The binder in this study is a nanobody that covers a patch of loops, strands and helix on a bacterial guanylate kinase, a surface where charged side chains lie among aromatic and aliphatic ones. All structures and binding outcomes here come from computational prediction, and none has been measured.

The target sequence: MGSLPASGVLVVLSGPSGVGKTAISEKVIERGNYVRAITATTRSPRDGEQDGVDYHFLSREAFEERIGQGGFLEYAEVHGNLYGSPRADIEKQQQQAHAVLLLIDVQGAKTLREQDVDALHVFLEPPGLEELQRRLADRGDETSEEMELRLENARAELEQKNNYDHCVVNDDLEQAADRLVRILEEEWQRRVGQ

The starting nanobody: QVQLQESGGGSVQAGGSLRLSCVASGSIFSINDMDWYRQAPGKQRELVAGINRRGGTDYGDFVKGRFTISRDNAKNTVYLQMDSLKPEDTAVYYCAAIEGPGRPSVDAYWGHGTQVTVSS

Backbone model:
Amino acid sequence: MGSLPASGVLVVLSGPSGVGKTAISEKVIERGNYVRAITATTRSPRDGEQDGVDYHFLSREAFEERIGQGGFLEYAEVHGNLYGSPRADIEKQQQQAHAVLLLIDVQGAKTLREQDVDALHVFLEPPGLEELQRRLADRGDETSEEMELRLENARAELEQKNNYDHCVVNDDLEQAADRLVRILEEEWQRRVGQ
Amino acid sequence: QVQLQESGGGSVQAGGSLRLSCVASGSIFSINDMDWYRQAPGKQRELVAGINRRGGTDYGDFVKGRFTISRDNAKNTVYLQMDSLKPEDTAVYYCAAIEGPGRPSVDAYWGHGTQVTVSS
């Protein structure tokens, strides 16, 4: 079988809700040999959802059996259903694409780092976060309780950024997608040349 | 900024009905699946009903045909019609918008919740 000169990059994409993770990933996928990771769930499929396309839909029993076999890179129970990143299926995607985009939260990303999973970690920022961080650096003199909460939240976001290999601001969807594509292409070239 | 607003909660007697509404911003509504979750005191949040962009629906097993989810795209609103209410349905009900084929912990917008209380 024709194989790529290297395994595709597993790309972990994190960021707060509403930052546009799905929208950016769709734009990135259109622009190269990139695919979205297909994850697994115990949630029932809704009309129009397809197994192996939207999710790998598993019974709870099958999911738990797969956990026992080490079959997930990470998994979590979220509001009564299990969700997970299936190891073998994602590895198969990596053999067929330059990048596989895995959209997971910071906790799932931490799990992958702790297990030394070979992945590129990218944090998406909403517009305006960098301005708040700049205000932290300039030491704003306002000490109201509301400002202190905002500064504390900005500091927590900064700590998340420091755990990631790259940060991309979603100020304009097309330009943010272009920046992410450049990051992915650089990592692909690095892996091919090694 | 609040992007999802629930309404329609309240107190009813067992066997009664309530209709919950969730109004979303147009940009959230048009591209997302819309779900209702509930959380009783001391329990984990659980899926009640979901409706995708094409109108396909899903319900938690405990619903047993008593609830109906629907969406009105012209009003950017999702509804949960709750009939034959039981005391066990007492909970805070949350509207959620799920971006793409995503995980609720990653890609969800959440409303503030509306209380439903069912007395026996």

Residues are numbered sequentially along each chain, not by an antibody scheme. Each round mutates the current lead, the best binder so far, in its binding loops (CDRs).

S105 in CDR3 rests against target V78. Would S105→G make the binder better? Probably not; it looks worse. Glycine only grazes V78, and binder V106 loses its backbone hydrogen bond to target S17, perhaps because the loop becomes more flexible.

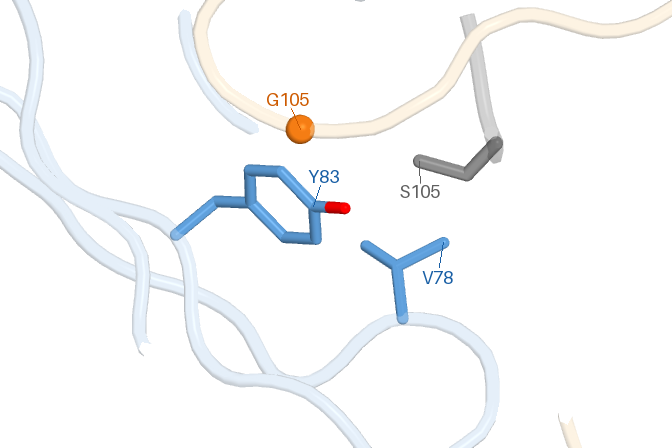
S105→G near target V78 and Y83, with the old binder overlaid on the new pose (old side chain gray, new orange, target blue). These views use one predicted model apiece and draw its polar contacts as dashes; the text follows the consensus of the predictions, so the two can differ.

G56 in CDR2 just brushes target R46 and D47. How would G56→A change the interaction? It is predicted to weaken it. The variant cannot be placed reliably on the target, so contacts offer no explanation.

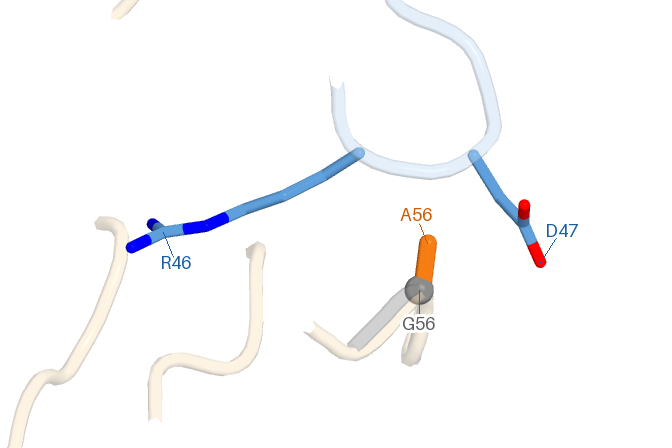
G56→A near target R46 and D47, with the variant overlaid on the earlier pose.

F29 in CDR1 has no consistent contact with the target. Does F29→S cost us anything? No, it gains predicted binding and becomes the current lead. Serine makes no consistent contact either, so the interface does not explain the gain.

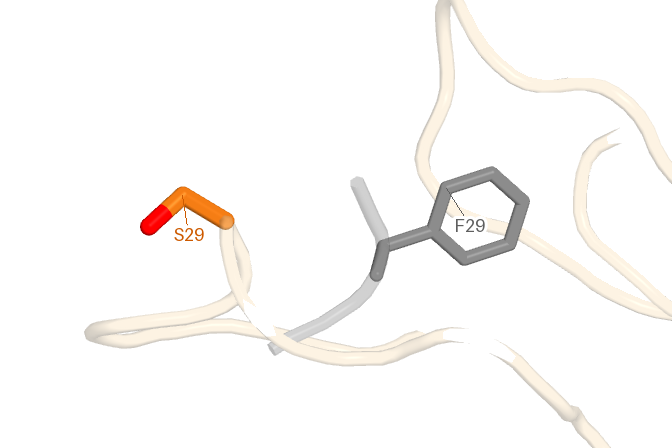
F29→S, with the old binder overlaid on the new pose and no target residue near enough to draw.

Binder S105 still lies against target V78. Which binds more tightly, an S105→N variant or the current lead? The variant is predicted to, and the mutation is kept. Asparagine holds the V78 contact and adds a hydrogen bond to target D105, which its longer polar side chain seems suited to reach. Nearby, binder R103 and D107 gain hydrogen bonds to target S85 and T22, respectively.

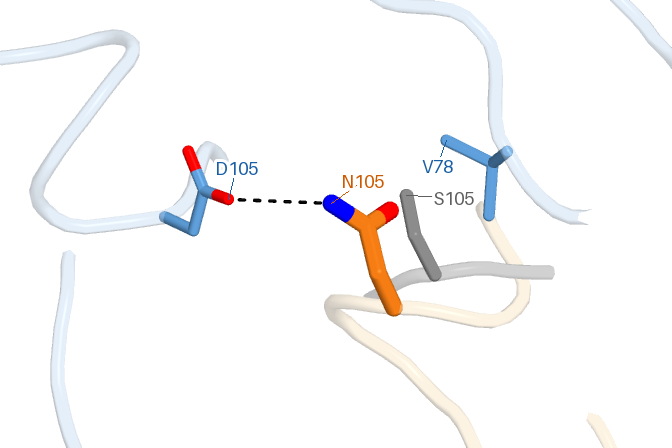
S105→N with target V78 and D105.

N52 in CDR2 hydrogen-bonds to the backbone of target D47. Would N52→D improve the binder? Probably not; it looks worse. The bond disappears, leaving only faint contact with target R46 and D47. Aspartate lacks the amide's hydrogen-bond donor, and its charge may be unwelcome near target D47 and E49.

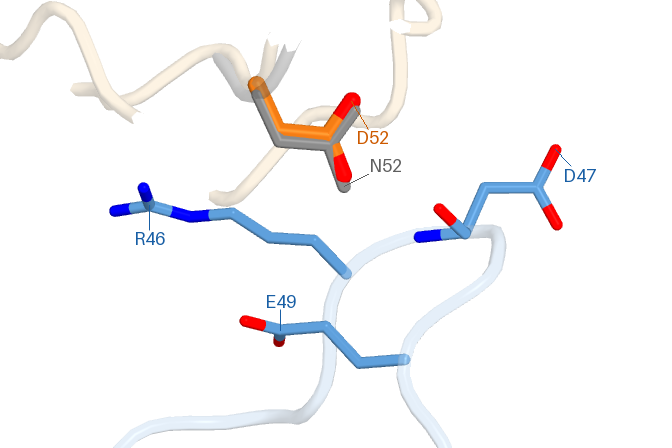
N52→D with target R46, D47 and E49.

G50 in CDR2 scarcely reaches target R46. How would G50→D affect the interaction? It is expected to weaken it greatly, even though the aspartate forms a salt bridge with R46. Binder D33 and D35 already pair with that arginine, so another carboxylate may crowd like charges together.

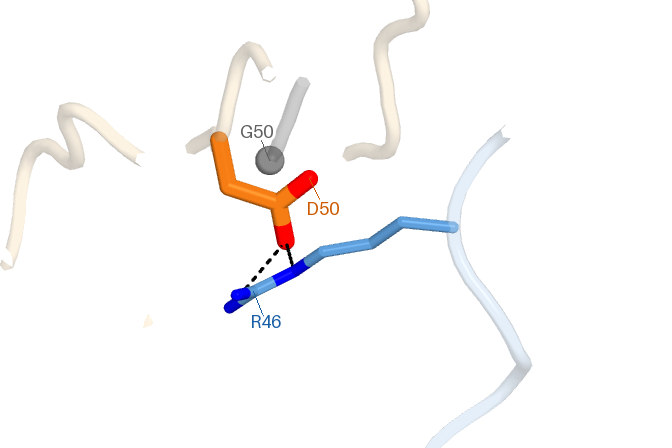
G50→D with target R46.

D107 in CDR3 hydrogen-bonds to target T22 and forms a salt bridge with target R36. Does D107→L cost anything? Yes, predicted binding falls. Leucine meets target L103, but this hydrophobic contact apparently cannot replace the polar ones.

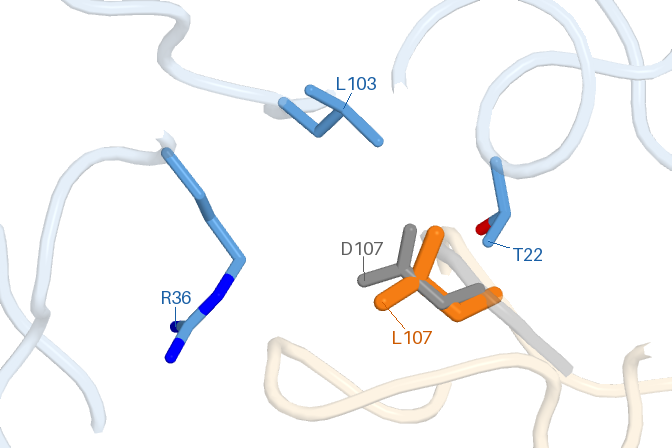
D107→L with target T22, R36 and L103.

P104 in CDR3 nestles against target V78 and Y83. Which binds more tightly, P104→F or the current lead? The lead, by a wide predicted margin. Phenylalanine keeps those contacts and reaches target H79, but binder R103 loses its bond to target S85. Proline's compact, rigid ring may be what holds the loop in shape.

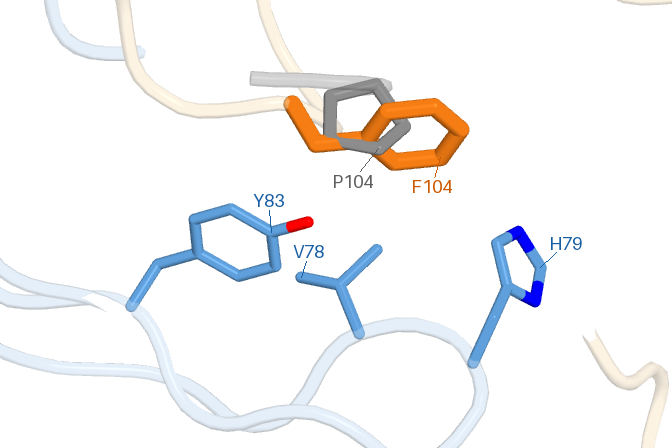
P104→F with target V78, H79 and Y83.

G102 in CDR3 hydrogen-bonds through its backbone to target Y55. Would G102→Y make a better binder? Probably not; it looks worse. Tyrosine keeps that bond and touches target T22, R36 and L103, but binder D107 loses its salt bridge to R36. The ring probably intrudes on space its neighbors need.

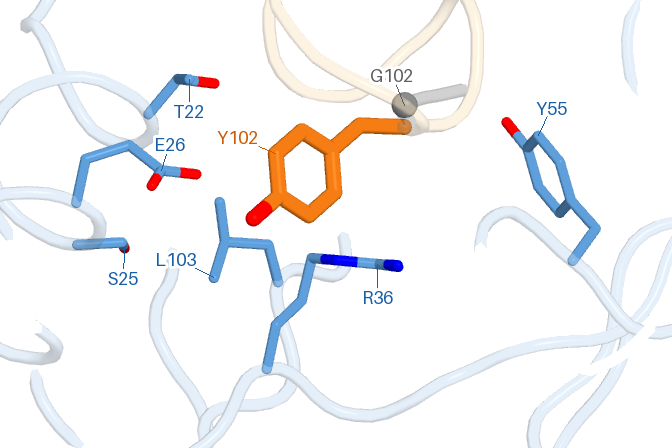
G102→Y among target residues including T22, R36, Y55 and L103.

G56 in CDR2 grazes target R46 and D47, while G100 in CDR3 grazes target T22 and R36. How would G56→S and G100→F together change the interaction? They are predicted to weaken it sharply. Serine bonds to the backbone of target D47, and phenylalanine meets target D54. Either glycine may permit a needed loop shape, but this round cannot separate their effects.

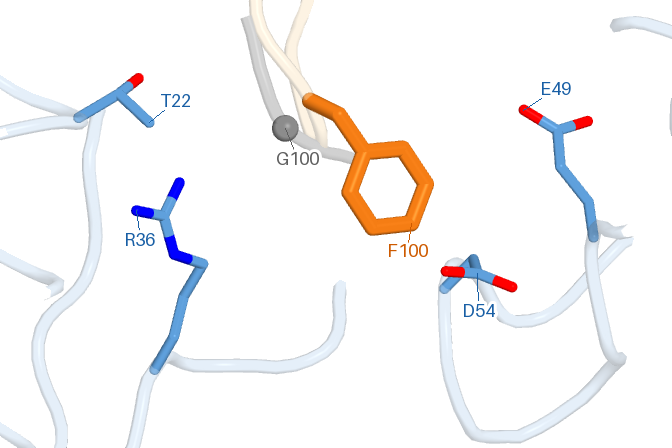
G100→F with target T22, R36, E49 and D54.

Binder N105 touches target V78 and hydrogen-bonds to target D105. Is there a cost to N105→L? Yes, a large loss of predicted binding. Leucine still meets V78 but cannot make the hydrogen bond, and binder D107 loses its salt bridge. Hydrophobic contact alone seems insufficient here.

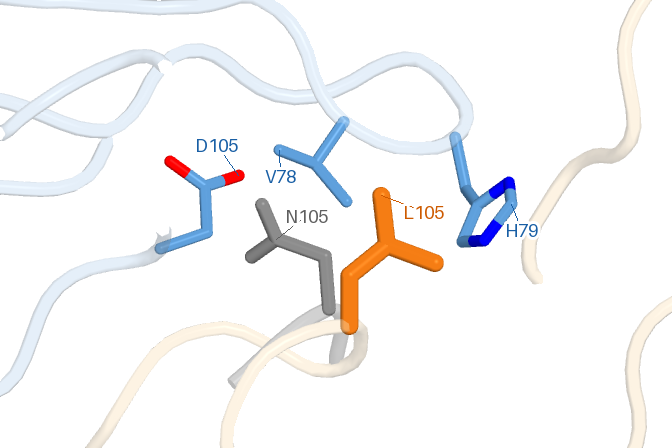
N105→L with target V78, H79 and D105.

Binder P104 sits against target V78 and Y83. Between P104→K and the current lead, which binds more tightly? The prediction strongly favors the lead. No dependable placement emerges for the variant, so it is only a guess that flexible, charged lysine suits this hydrophobic spot poorly.

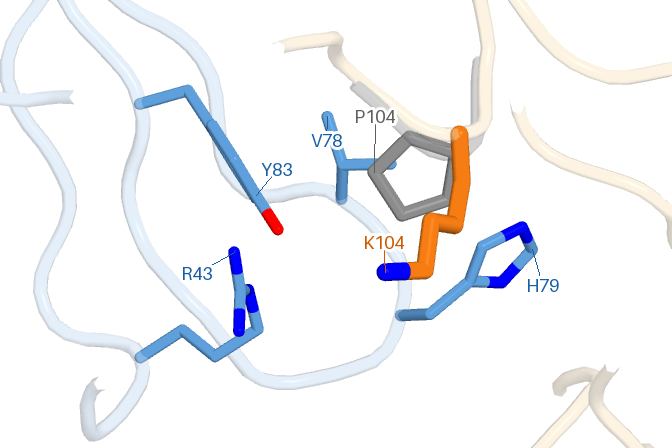
P104→K with target R43, V78, H79 and Y83.

T57 in CDR2 skims target R46. R103 in CDR3 forms a salt bridge with target E74, lies against Y83 and hydrogen-bonds to S85. Would T57→N with R103→S improve the binder? Probably not; the pair looks worse. Asparagine hardly engages the target, and serine retains only the Y83 contact. Losing arginine's polar contacts is a plausible cause, though neither mutation is tested alone.

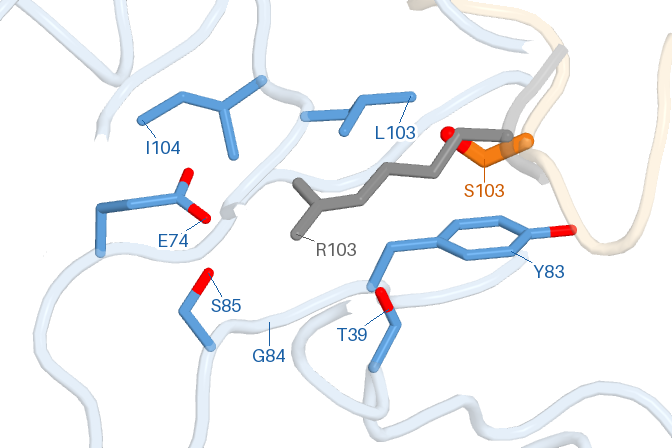
R103→S among target residues including E74, Y83 and S85.

S30 in CDR1 lightly touches target E26, as R54 in CDR2 does target G48. How would S30→N with R54→G change the interaction? They are predicted to strengthen it, and both join the current lead. Asparagine settles against target A23 and hydrogen-bonds to E26, while glycine makes no lasting contact. Binder R103 also gains contact with target T39 and G84. The new hold on the helix may help, but the credit belongs to the pair.

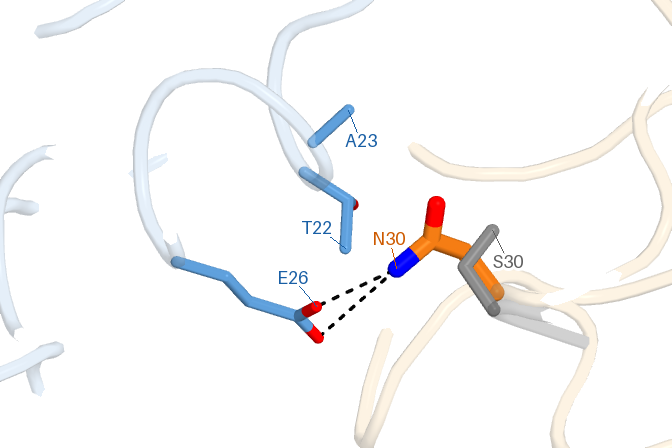
S30→N with target T22, A23 and E26.

Binder R103 now lies against target T39, Y83 and G84 while bonding to E74 and S85. Does R103→Y cost us anything? Yes, predicted binding drops steeply. Tyrosine makes extensive contact and hydrogen-bonds to both E74 and S85, but it cannot form the salt bridge. This suggests that positive charge matters more than filling the space.

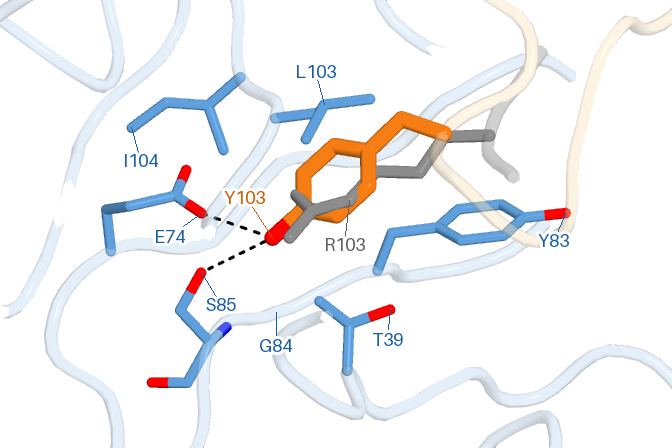
R103→Y among target residues including T39, E74, Y83 and S85.

Binder N105 still links target V78 and D105. Which binds more tightly, N105→A or the current lead? The lead is predicted to, by far. Alanine touches V78 without bonding to D105, and binder P101 and R103 lose some contacts. The missing bond may help seat the whole loop.

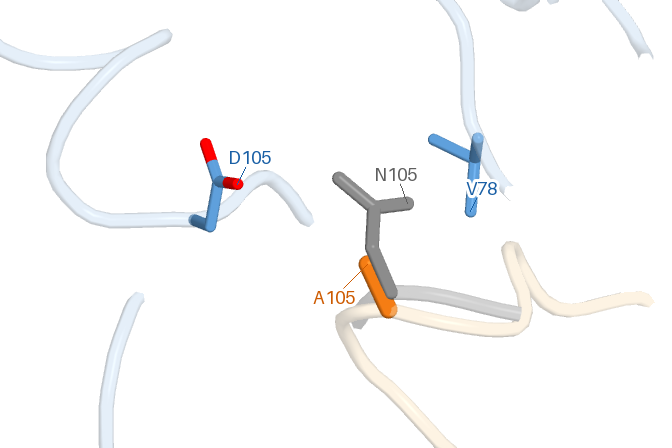
N105→A with target V78 and D105.

Would N105→T, which puts a different polar side chain in place of the asparagine touching target V78 and D105, make the binder better? Probably not; it looks much worse. Threonine keeps the V78 contact but makes no bond to D105. Polarity alone seems inadequate without asparagine's reach and geometry.

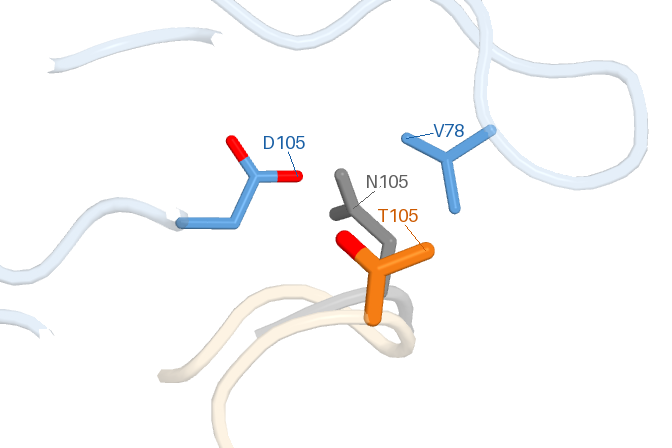
N105→T with target V78 and D105.

The best design overall carries F29→S, S30→N, R54→G and S105→N. It is predicted to bind far better than the starting nanobody, with a confidently modelled interface.

Its sequence: QVQLQESGGGSVQAGGSLRLSCVASGSISNINDMDWYRQAPGKQRELVAGINRGGGTDYGDFVKGRFTISRDNAKNTVYLQMDSLKPEDTAVYYCAAIEGPGRPNVDAYWGHGTQVTVSS

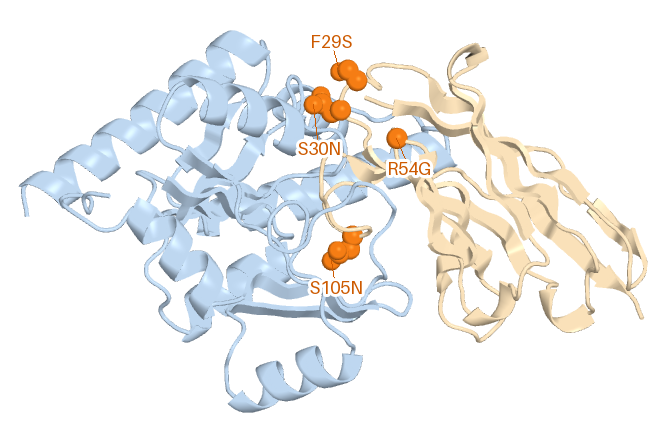
The final complex, with the target pale blue, the binder pale orange and the side chains that differ from the start as orange spheres.

The predictions favor a binder whose CDR3 carries the interface through well-matched side chains: a positive arginine at 103 for target E74, a compact proline at 104 against target V78 and Y83, an asparagine at 105 to reach target D105, and an aspartate at 107 for target R36. In CDR1, an asparagine at 30 meets the target's helix, although its benefit is seen only together with R54→G.

Other contacts persist but are not tested by mutation. Binder V106 lies against target L103 and I104, binder D33 and D35 pair with target R46, and framework residues Y37, R45 and W110 surround target H79.

The predictions disfavor extra negative charge at binder positions 50 and 52, bulk at 102, and replacing the glycine at 56 or possibly at 100. They also warn against judging a mutation by the contacts it adds, since larger side chains here often touch more of the target and still fare worse.